# Designing a minibinder for an Acinetobacter DUF2750 protein

The target is a DUF2750 domain-containing protein from the Acinetobacter calcoaceticus/baumannii complex.

Target sequence: MADTQEVWGLYKDGWALAGTEDNQKVFPVWPAKEYAELCAEHEWGGYEAELISLDDFMNELLPTLKDDEVLIGIFYTPLNNGVTPEIEQVLNDLELELENY

Starting binder: HDEPEDDDERARRFRELLDQLADLNQRYYRLFIRDIALKKAKKAAGDDDAERYEAEIRDIEDEMDETVAQQKALRKKLGLDWDDRKIRPIN

Modelled complex:
């Protein structure tokens, strides 16, 4: 089916999570498997890259993160901290960009 | 000539570099959004359009790699490194 694209997380008996110094949780995602795998080699040993479909990302993950007050983290190779945009901004940006295609 | 300006000049320059790093982080985010959208468009496309989308995806991912390299260089100028990250694994 057409919902096989295109967000990656890291998984090992649960999803990889990060935290800020203020105890805010961050759910990390990557645009490509290779980026996620680089981070698993350095920071989440034994985690495996797992595909999150765009439909699951937009309709299930992001709303759940918002309800649980968890940030989305757009991560980042081992030398880049990534970004943690507001969930509503991510949803809006994805909807607008998808209209270009 | 103006001694107080040396300290103010360092603070201004540091802030300018932090602004540049924020711009690079935002650029990476925009590339991430485009990358995902292009991959979805490629999946739905016919053969000719799929090859065009693949080329665009490669270009976007090359730009992401360049952006990460620039972020690394700028963090070095700021005296930040991997260990200074504010967001760290918890599991």
């Amino acid at each position: 089916m057409a919902d096989t694209q295109e967000v990656w997380g890291l998984y090992k008996d649960g999803w990889a999570l990060a935290g800020t110094e203020d105890n805010q949780k961050v759910f990390p995602v990557w645009p490509a498997k290779e980026y996620a795998e680089l981070c698993a080699e350095h920071e989440w040993g034994g985690y495996e890259a797992e595909l999150i479909s765009l439909d699951d990302f937009m309709n299930e993950l992001l709303p759940t993160l918002k309800d649980d007050e968890v940030l989305i983290g757009i991560f980042y190779t081992p030398l880049n901290n990534g970004v943690t945009p507001e969930i509503e901004q991510v949803l809006n940006d994805l909807e607008l960009e998808l209209e270009n295609y | 000539h103006d001694e107080p300006e040396d300290d103010d000049e360092r603070a201004r320059r540091f802030r300018e570099l932090l602004d540049q790093l924020a711009d690079l982080n935002q650029r990476y985010y925009r590339l991430f959004i485009r990358d995902i959208a292009l991959k979805k468009a490629k999946k739905a496309a016919g053969d000719d359009d799929a090859e065009r989308y693949e080329a665009e995806i490669r270009d976007i991912e090359d730009e992401m790699d360049e952006t990460v390299a620039q972020q690394k260089a700028l963090r070095k100028k700021l005296g930040l490194d991997w260990d200074d990250r504010k967001i760290r694994p918890i599991n």

All structures and binding outcomes here are computed, not measured.

## The binder's first helix and tail

Would I regret ordering the binder mutant Asp35→Asn, Leu38→Phe, Pro89→Gln, Asn91→Tyr?

Prediction: Probably; binding gets far worse, so the starting design remains the baseline. Binder Asn91 hydrogen-bonds to target Trp15, Leu17 and Trp44, while Pro89 rests against target Glu43 and Trp44. Neither replacement holds a steady contact, and the binder shifts. Losing this tail anchor is a plausible cause, though no mutation is isolated.

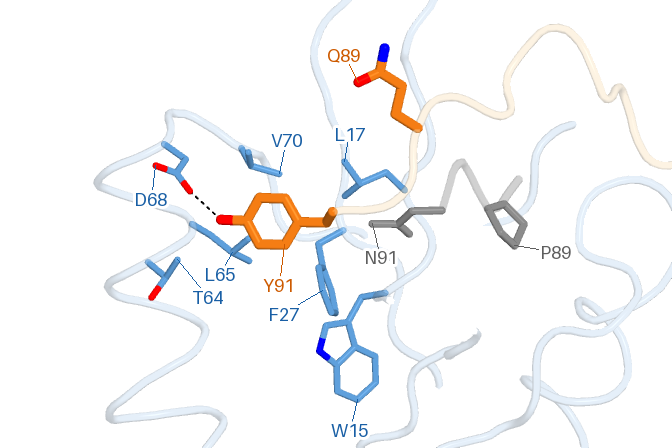
Asn91→Tyr and Pro89→Gln near target Trp15, Leu17 and Phe27, with the old binder laid onto the new pose, old side chains gray, new ones orange and target residues blue. Only one of the repeated predictions is pictured each time, with dashes for its possible hydrogen bonds; some don't hold up in repeat predictions, and the text doesn't count them.

I need a binder at least as good as the baseline. Does Tyr28→Val, Arg34→Asn, Ala37→Ile, Arg88→Thr clear that bar?

Prediction: No, it falls short. Asn34 loses arginine's contact with target Glu97, and Ile37 keeps target Glu97 and Leu98 but loses Tyr101. Val28 reaches target Val83, and Thr88 preserves the backbone bond to target Gly19. The blame cannot be assigned to one mutation.

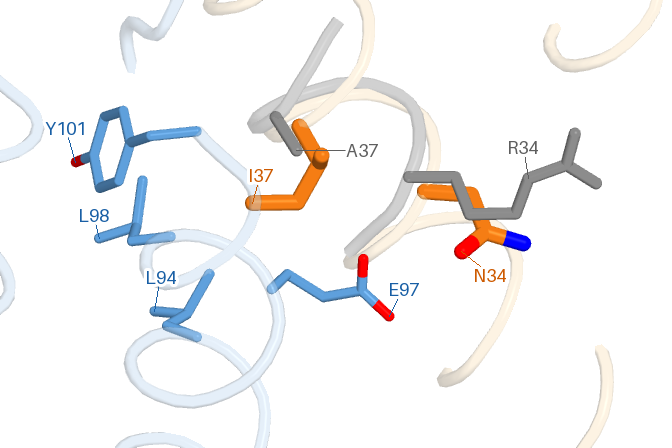
Ala37→Ile and Arg34→Asn beside target Glu97, Leu98 and Tyr101.

Is binding better after Tyr29→Asp, Phe32→Met, Lys72→Phe and Ile90→Val, or not?

Prediction: Not better; it is far worse, and the mutant cannot be placed reliably. In the baseline, binder Tyr29 and Phe32 cover a hydrophobic target patch around Ile74, and Tyr29 hydrogen-bonds to target Asp93. Removing both rings and putting a negative charge near Asp93 may be responsible.

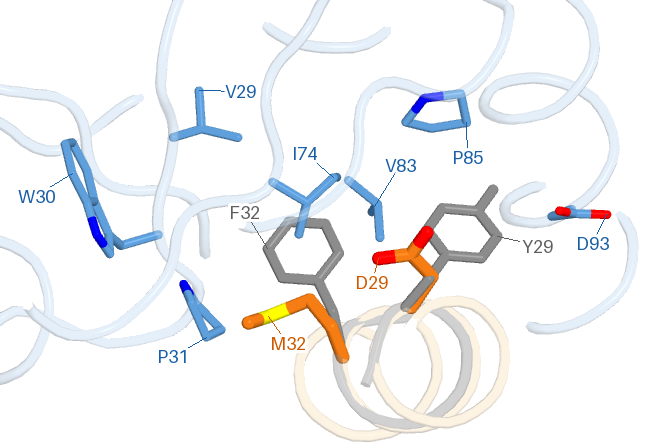
Tyr29→Asp and Phe32→Met, laid onto the earlier pose, near target Pro31, Ile74 and Asp93.

Does Ile33→Phe leave the binder's affinity intact?

Prediction: No, affinity drops sharply. Like isoleucine, the ring lies against target Asp93, Leu94 and Glu97, and it adds Val90. The contacts alone do not explain the drop; perhaps it is too bulky to sit comfortably against this target helix.

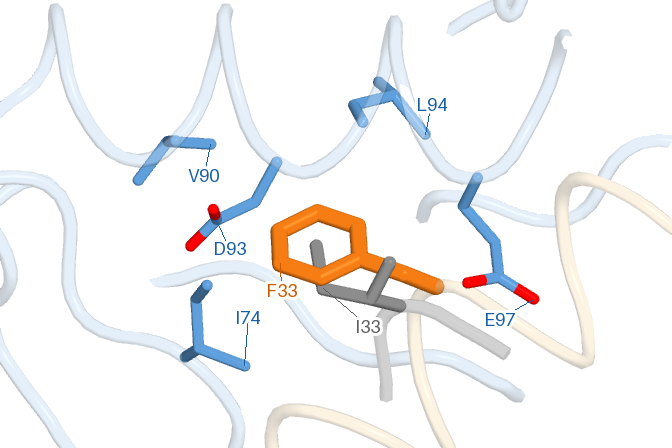
Ile33→Phe among target Val90, Asp93, Leu94 and Glu97.

## The binder's closing loop and helical face

Is Trp82→Tyr something I'd regret ordering?

Prediction: Not really; binding is about the same, and the baseline stays. Binder Trp82 hydrogen-bonds to target Glu43 and touches Thr77, Pro78 and Leu79, whereas tyrosine finds no lasting partner. Those loop contacts appear dispensable.

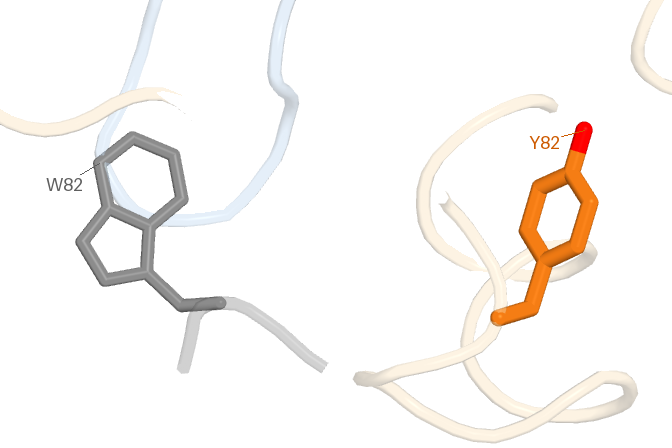
Trp82→Tyr, with the old binder laid onto the new pose and no target residue close enough to draw.

Does Lys86→Thr at least equal the baseline?

Prediction: Yes, it roughly matches it, but is not carried forward. Threonine keeps lysine's contact with target Glu21 and adds backbone hydrogen bonds to target Glu21 and Asn81, while binder Trp82 loses some packing. The long, positive side chain seems unnecessary.

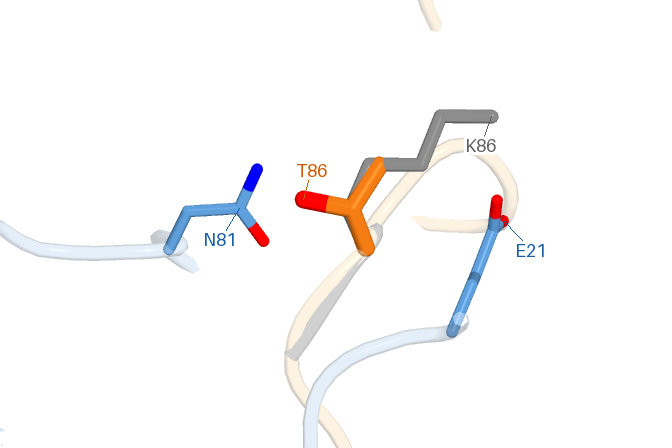
Lys86→Thr beside target Glu21 and Asn81.

Do Asn25→Ser, Ile33→Lys, Arg75→Tyr and Asn91→Leu together improve binding?

Prediction: No, it is far worse, with no dependable binding arrangement. Binder Asn25 and Arg75 only graze the target, so suspicion falls on the other two. Lysine brings a charge to where Ile33 meets target Leu94, and leucine cannot supply Asn91's side-chain hydrogen bonds.

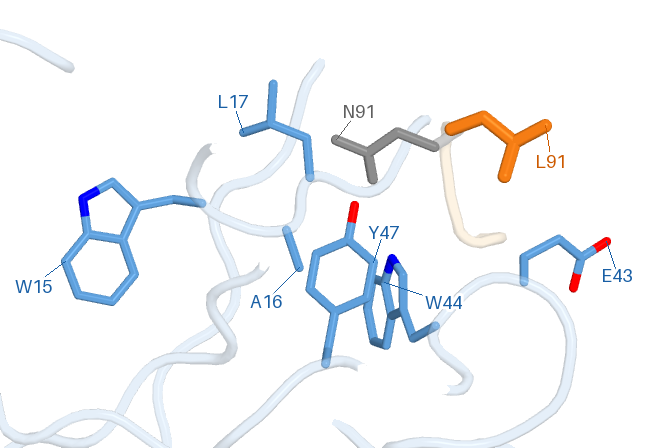
Asn91→Leu near target Trp15, Leu17 and Trp44.

Does affinity stay intact with Tyr28→Phe?

Prediction: It actually increases, and this mutant becomes the baseline. The tyrosine only skims the target, whereas phenylalanine settles against target Ile74, Tyr76 and Asn80. Met64 and Asp65, on the binder's second helix, also gain contact with Tyr76. Dropping the hydroxyl probably lets the ring nestle in without burying a polar group.

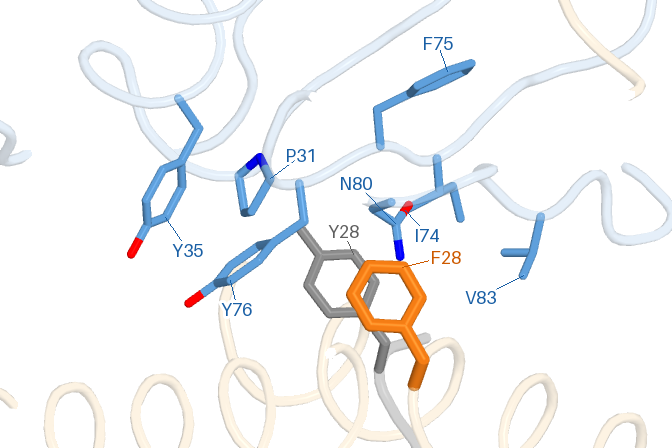
Tyr28→Phe beside target Ile74, Tyr76 and Asn80.

Would ordering Pro89→Arg be a cause for regret?

Prediction: Probably; binding gets worse. Arginine gives up proline's packing on target Glu43 and Trp44, despite a charge that could complement the glutamate. The binder shifts, and its Phe28 and Met64 leave target Tyr76. Proline's rigid ring may help hold the tail in position.

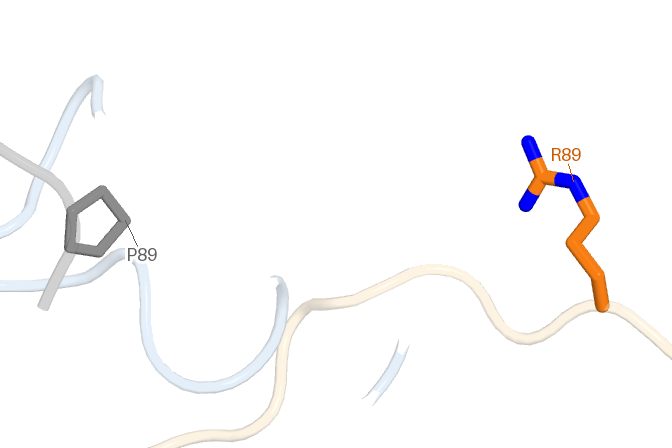
Pro89→Arg, with the old binder laid onto the new pose and no target residue within drawing range.

If the baseline is my minimum, does Ile87→Pro qualify?

Prediction: No, it falls short. Binder Ile87 reaches the hydrophobic target strand residues Val26 and Phe75. Proline touches target Tyr76 instead, and binder Phe28 and Met64 lose their hold on that ring. The site seems to need isoleucine's reach or its freer backbone.

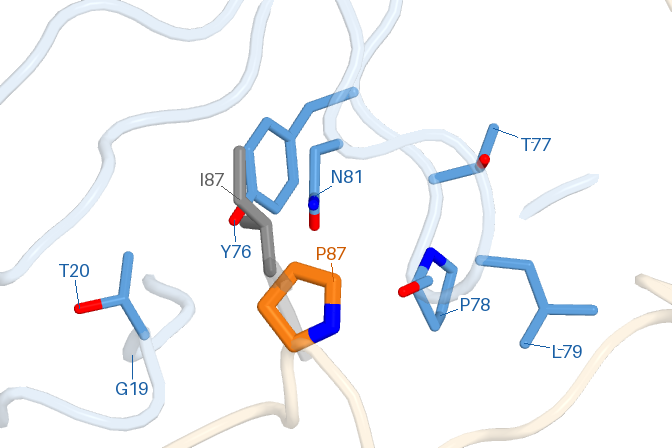
Ile87→Pro near target Gly19, Thr20 and Tyr76.

## Around the target's N-terminus and final helix

Is binding better with Arg34→Asn, Lys39→Arg, Pro89→Met and Ile90→His, or not?

Prediction: Not better; it is far worse. Met89 and His90 keep their predecessors' contacts, and Asn34, like arginine, scarcely meets the target. Arg39 trades a hydrogen bond to target Pro31's backbone for one to Thr4's. The binder shifts and again loses packing on target Tyr76, but no single cause is clear.

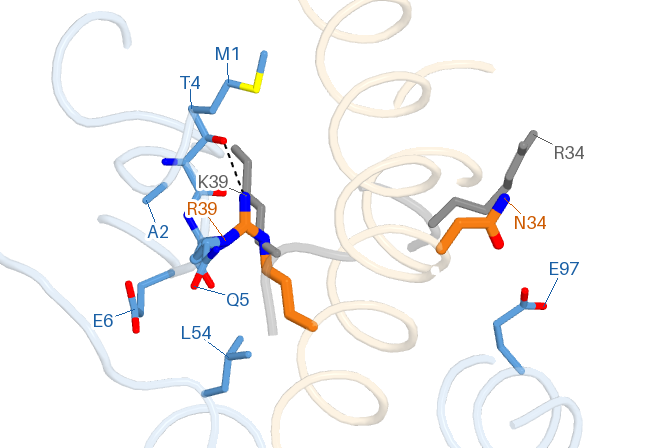
Lys39→Arg and Arg34→Asn with target Thr4, Gln5, Leu54 and Glu97.

Does Lys40→Asn preserve affinity?

Prediction: Yes, affinity is essentially intact, though the baseline does not change. Asparagine loses lysine's salt bridge to target Asp55 but keeps target Leu54 and picks up Leu98. The bridge apparently adds little, as is common where water competes for charged groups.

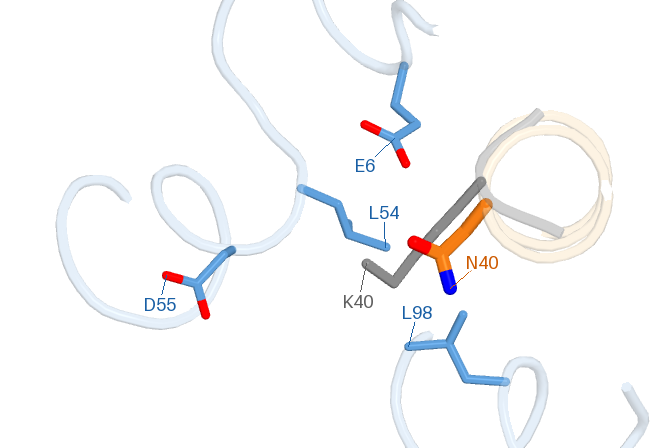
Lys40→Asn beside target Leu54, Asp55 and Leu98.

Would I be sorry to order Ala37→Val, Asp65→Gly, Arg75→Ala, Arg85→Asn?

Prediction: No, binding improves, and all four mutations join the baseline. Val37 keeps alanine's contacts with target Glu97, Leu98 and Tyr101, perhaps filling the space better. Ala75 removes only a glancing contact. The gain comes despite losing binder Asp65's hydrogen bond to target Tyr76 and binder Arg85's salt bridge to target Glu43. No mutation can be credited alone.

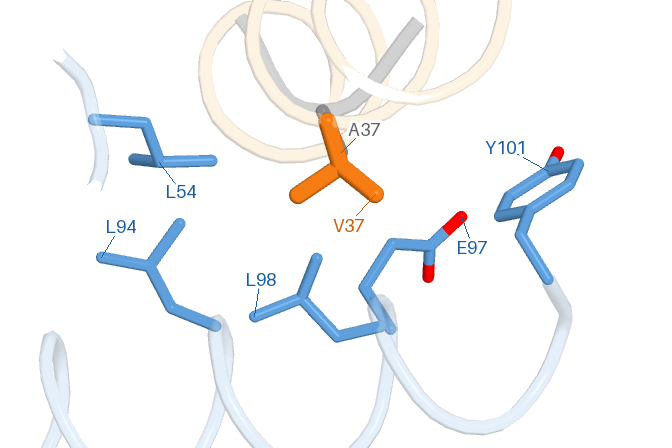
Ala37→Val against target Glu97, Leu98 and Tyr101.

Does Lys39→Met clear the bar set by this baseline?

Prediction: No, it falls short. Binder Lys39 now lies against target Thr4 and Glu6; methionine touches Gln5 and Glu6. Neighboring binder Lys40 also loses target Leu54 and Asp55. Lysine's charge may suit this acidic stretch, although it forms no salt bridge there.

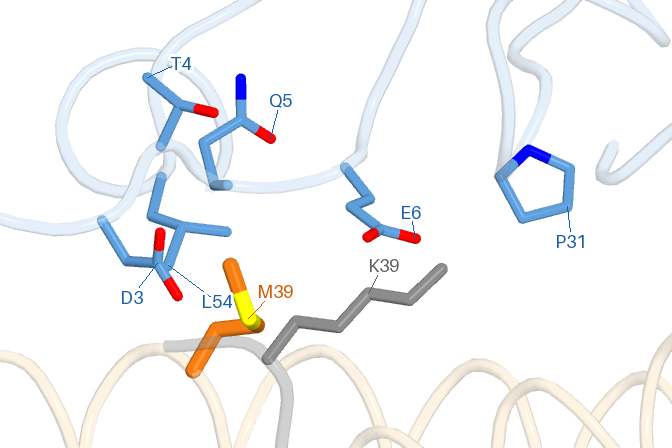
Lys39→Met beside target Thr4, Gln5 and Glu6.

## The target's hydrophobic patch around Ile74

Is binding better once Tyr29→Arg, Lys39→Gly, Lys40→Glu and Asp83→Asn are combined?

Prediction: No, it is far worse. Arg29 forms a salt bridge with target Asp93 but loses target Ile74, and binder Arg30 loses its own bridge to Asp93. Gly39 gives up lysine's packing, Glu40 puts a negative charge near target Asp55, and position 83 stays marginal. Several of these changes could contribute.

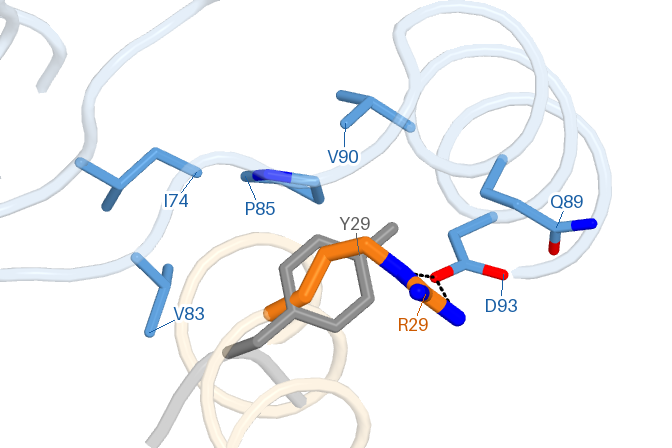
Tyr29→Arg among target Ile74, Pro85, Val90 and Asp93.

Does Phe32→Val leave affinity intact?

Prediction: No, affinity drops. Binder Phe32 lies against target Pro31 and Ile74; valine keeps Pro31 but swaps Ile74 for Phe75. Binder Phe28 also loses target Tyr76, and binder Ile36 loses target Leu94. The large ring probably fills the patch and helps seat the whole helix.

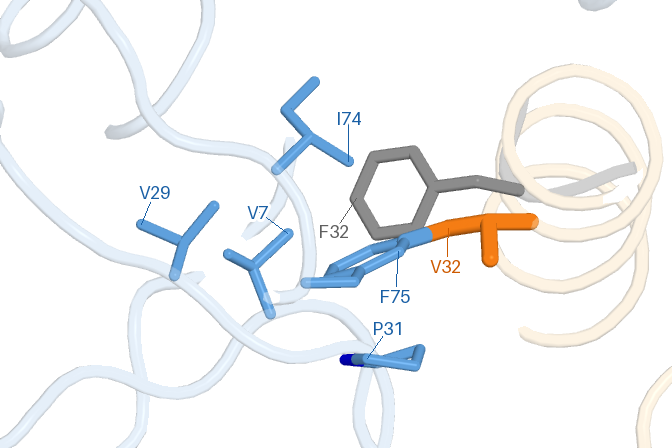
Phe32→Val near target Pro31, Ile74 and Phe75.

Is Ile33→Phe, Ile36→Val, Lys39→Arg, Arg88→His an order I'd regret?

Prediction: Probably; binding gets far worse. Phe33 moves from target Asp93 and Glu97 toward Ile74 and Val90, and the shorter Val36 loses target Val7, Leu54 and Leu94. Arg39 gains a salt bridge to target Glu34, while His88 keeps its backbone bond. Phe33 is the leading suspect, given its poor showing alone.

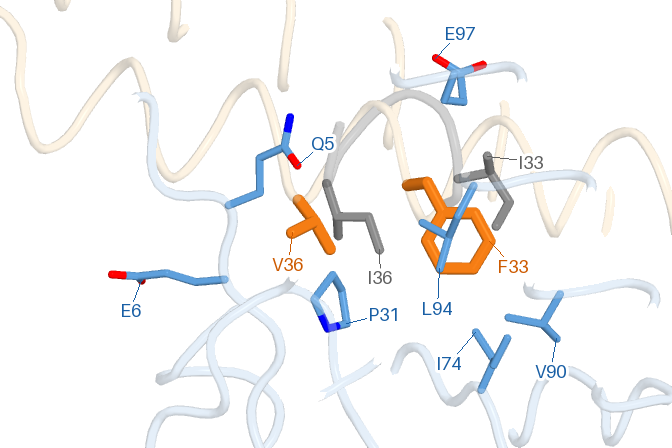
Ile33→Phe and Ile36→Val with target Pro31, Ile74, Val90 and Leu94.

Does Ile33→Lys, Val68→Leu, Asp83→His, Arg88→Ile measure up to the baseline?

Prediction: No, it falls far short, and no convincing complex emerges. Binder Val68 normally touches target Tyr76, while position 88 binds through its backbone. As in the earlier Lys33 mutant, a charge beside target Leu94 may outweigh any attraction to Asp93 and Glu97, though neither mutant isolates it.

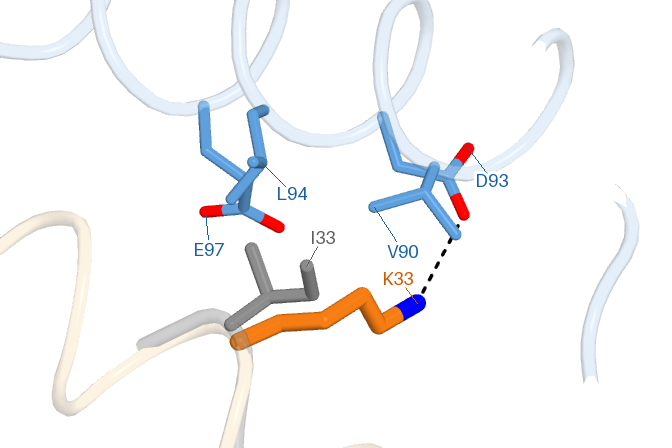
Ile33→Lys near target Asp93, Leu94 and Glu97.

Is binding better after Tyr29→Phe, or not?

Prediction: Not better; it is worse. The ring still packs against target Ile74, Pro85, Val90 and Asp93, but the hydrogen bond to Asp93 disappears. Unlike the hydroxyl at binder position 28, this one has a partner, which likely explains why removing it has the opposite effect.

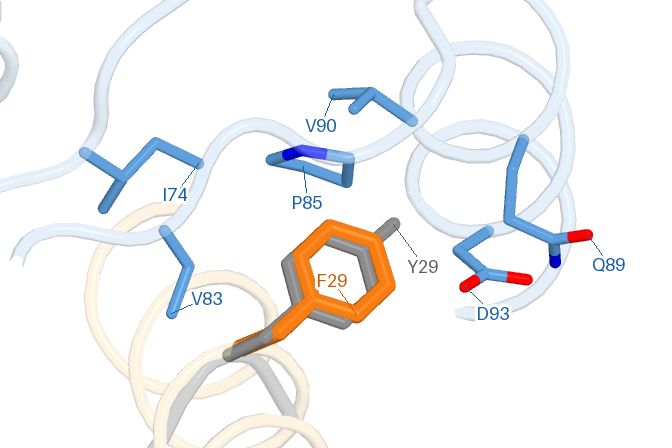
Tyr29→Phe among target Ile74, Pro85, Val90 and Asp93.

## What this target wants

The best design carries Tyr28→Phe, Ala37→Val, Asp65→Gly, Arg75→Ala and Arg85→Asn. It is predicted to bind far better than the starting design, through a confidently modelled interface.

Final binder: HDEPEDDDERARRFRELLDQLADLNQRFYRLFIRDIVLKKAKKAAGDDDAERYEAEIRDIEDEMGETVAQQKALAKKLGLDWDDNKIRPIN

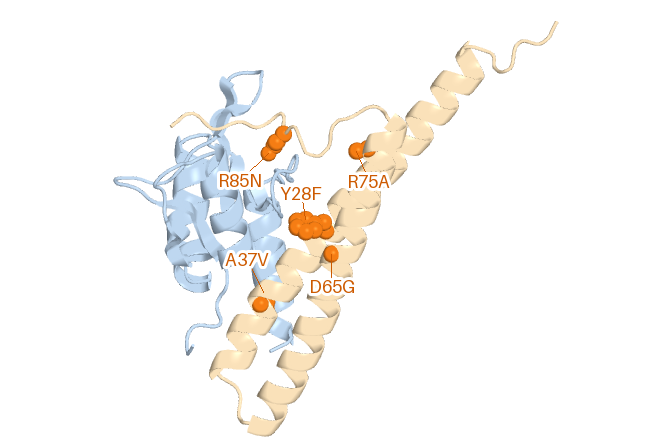
The whole final complex, with the target pale blue, the binder pale orange and the side chains that differ from the start as orange spheres.

The predictions favor a closely fitted hydrophobic face on the binder's first helix. Phe28 and Phe32 supply rings around target Ile74, and Tyr29 adds a hydroxyl for target Asp93. Ile33, Ile36 and Val37 offer compact, branched side chains to the surface around target Leu94 and Leu98. At the edge, binder Lys39 is preferred over methionine.

They also favor keeping the binder's tail as a second anchor: hydrophobic Ile87 against target Val26 and Phe75, Pro89 against target Trp44, and backbone bonds from positions 88 and 90 to target Gly19 and Leu17. Asn91's hydrogen bonds look worth preserving, though it is only ever changed in combination.

Binder positions 40, 82 and 86 tolerate the substitutions tried, and salt bridges from positions 40 and 85 appear optional. The predictions argue against an aromatic ring, and probably a charge, at 33, a small side chain at 32, losing the hydroxyl at 29, proline at 87 and arginine at 89.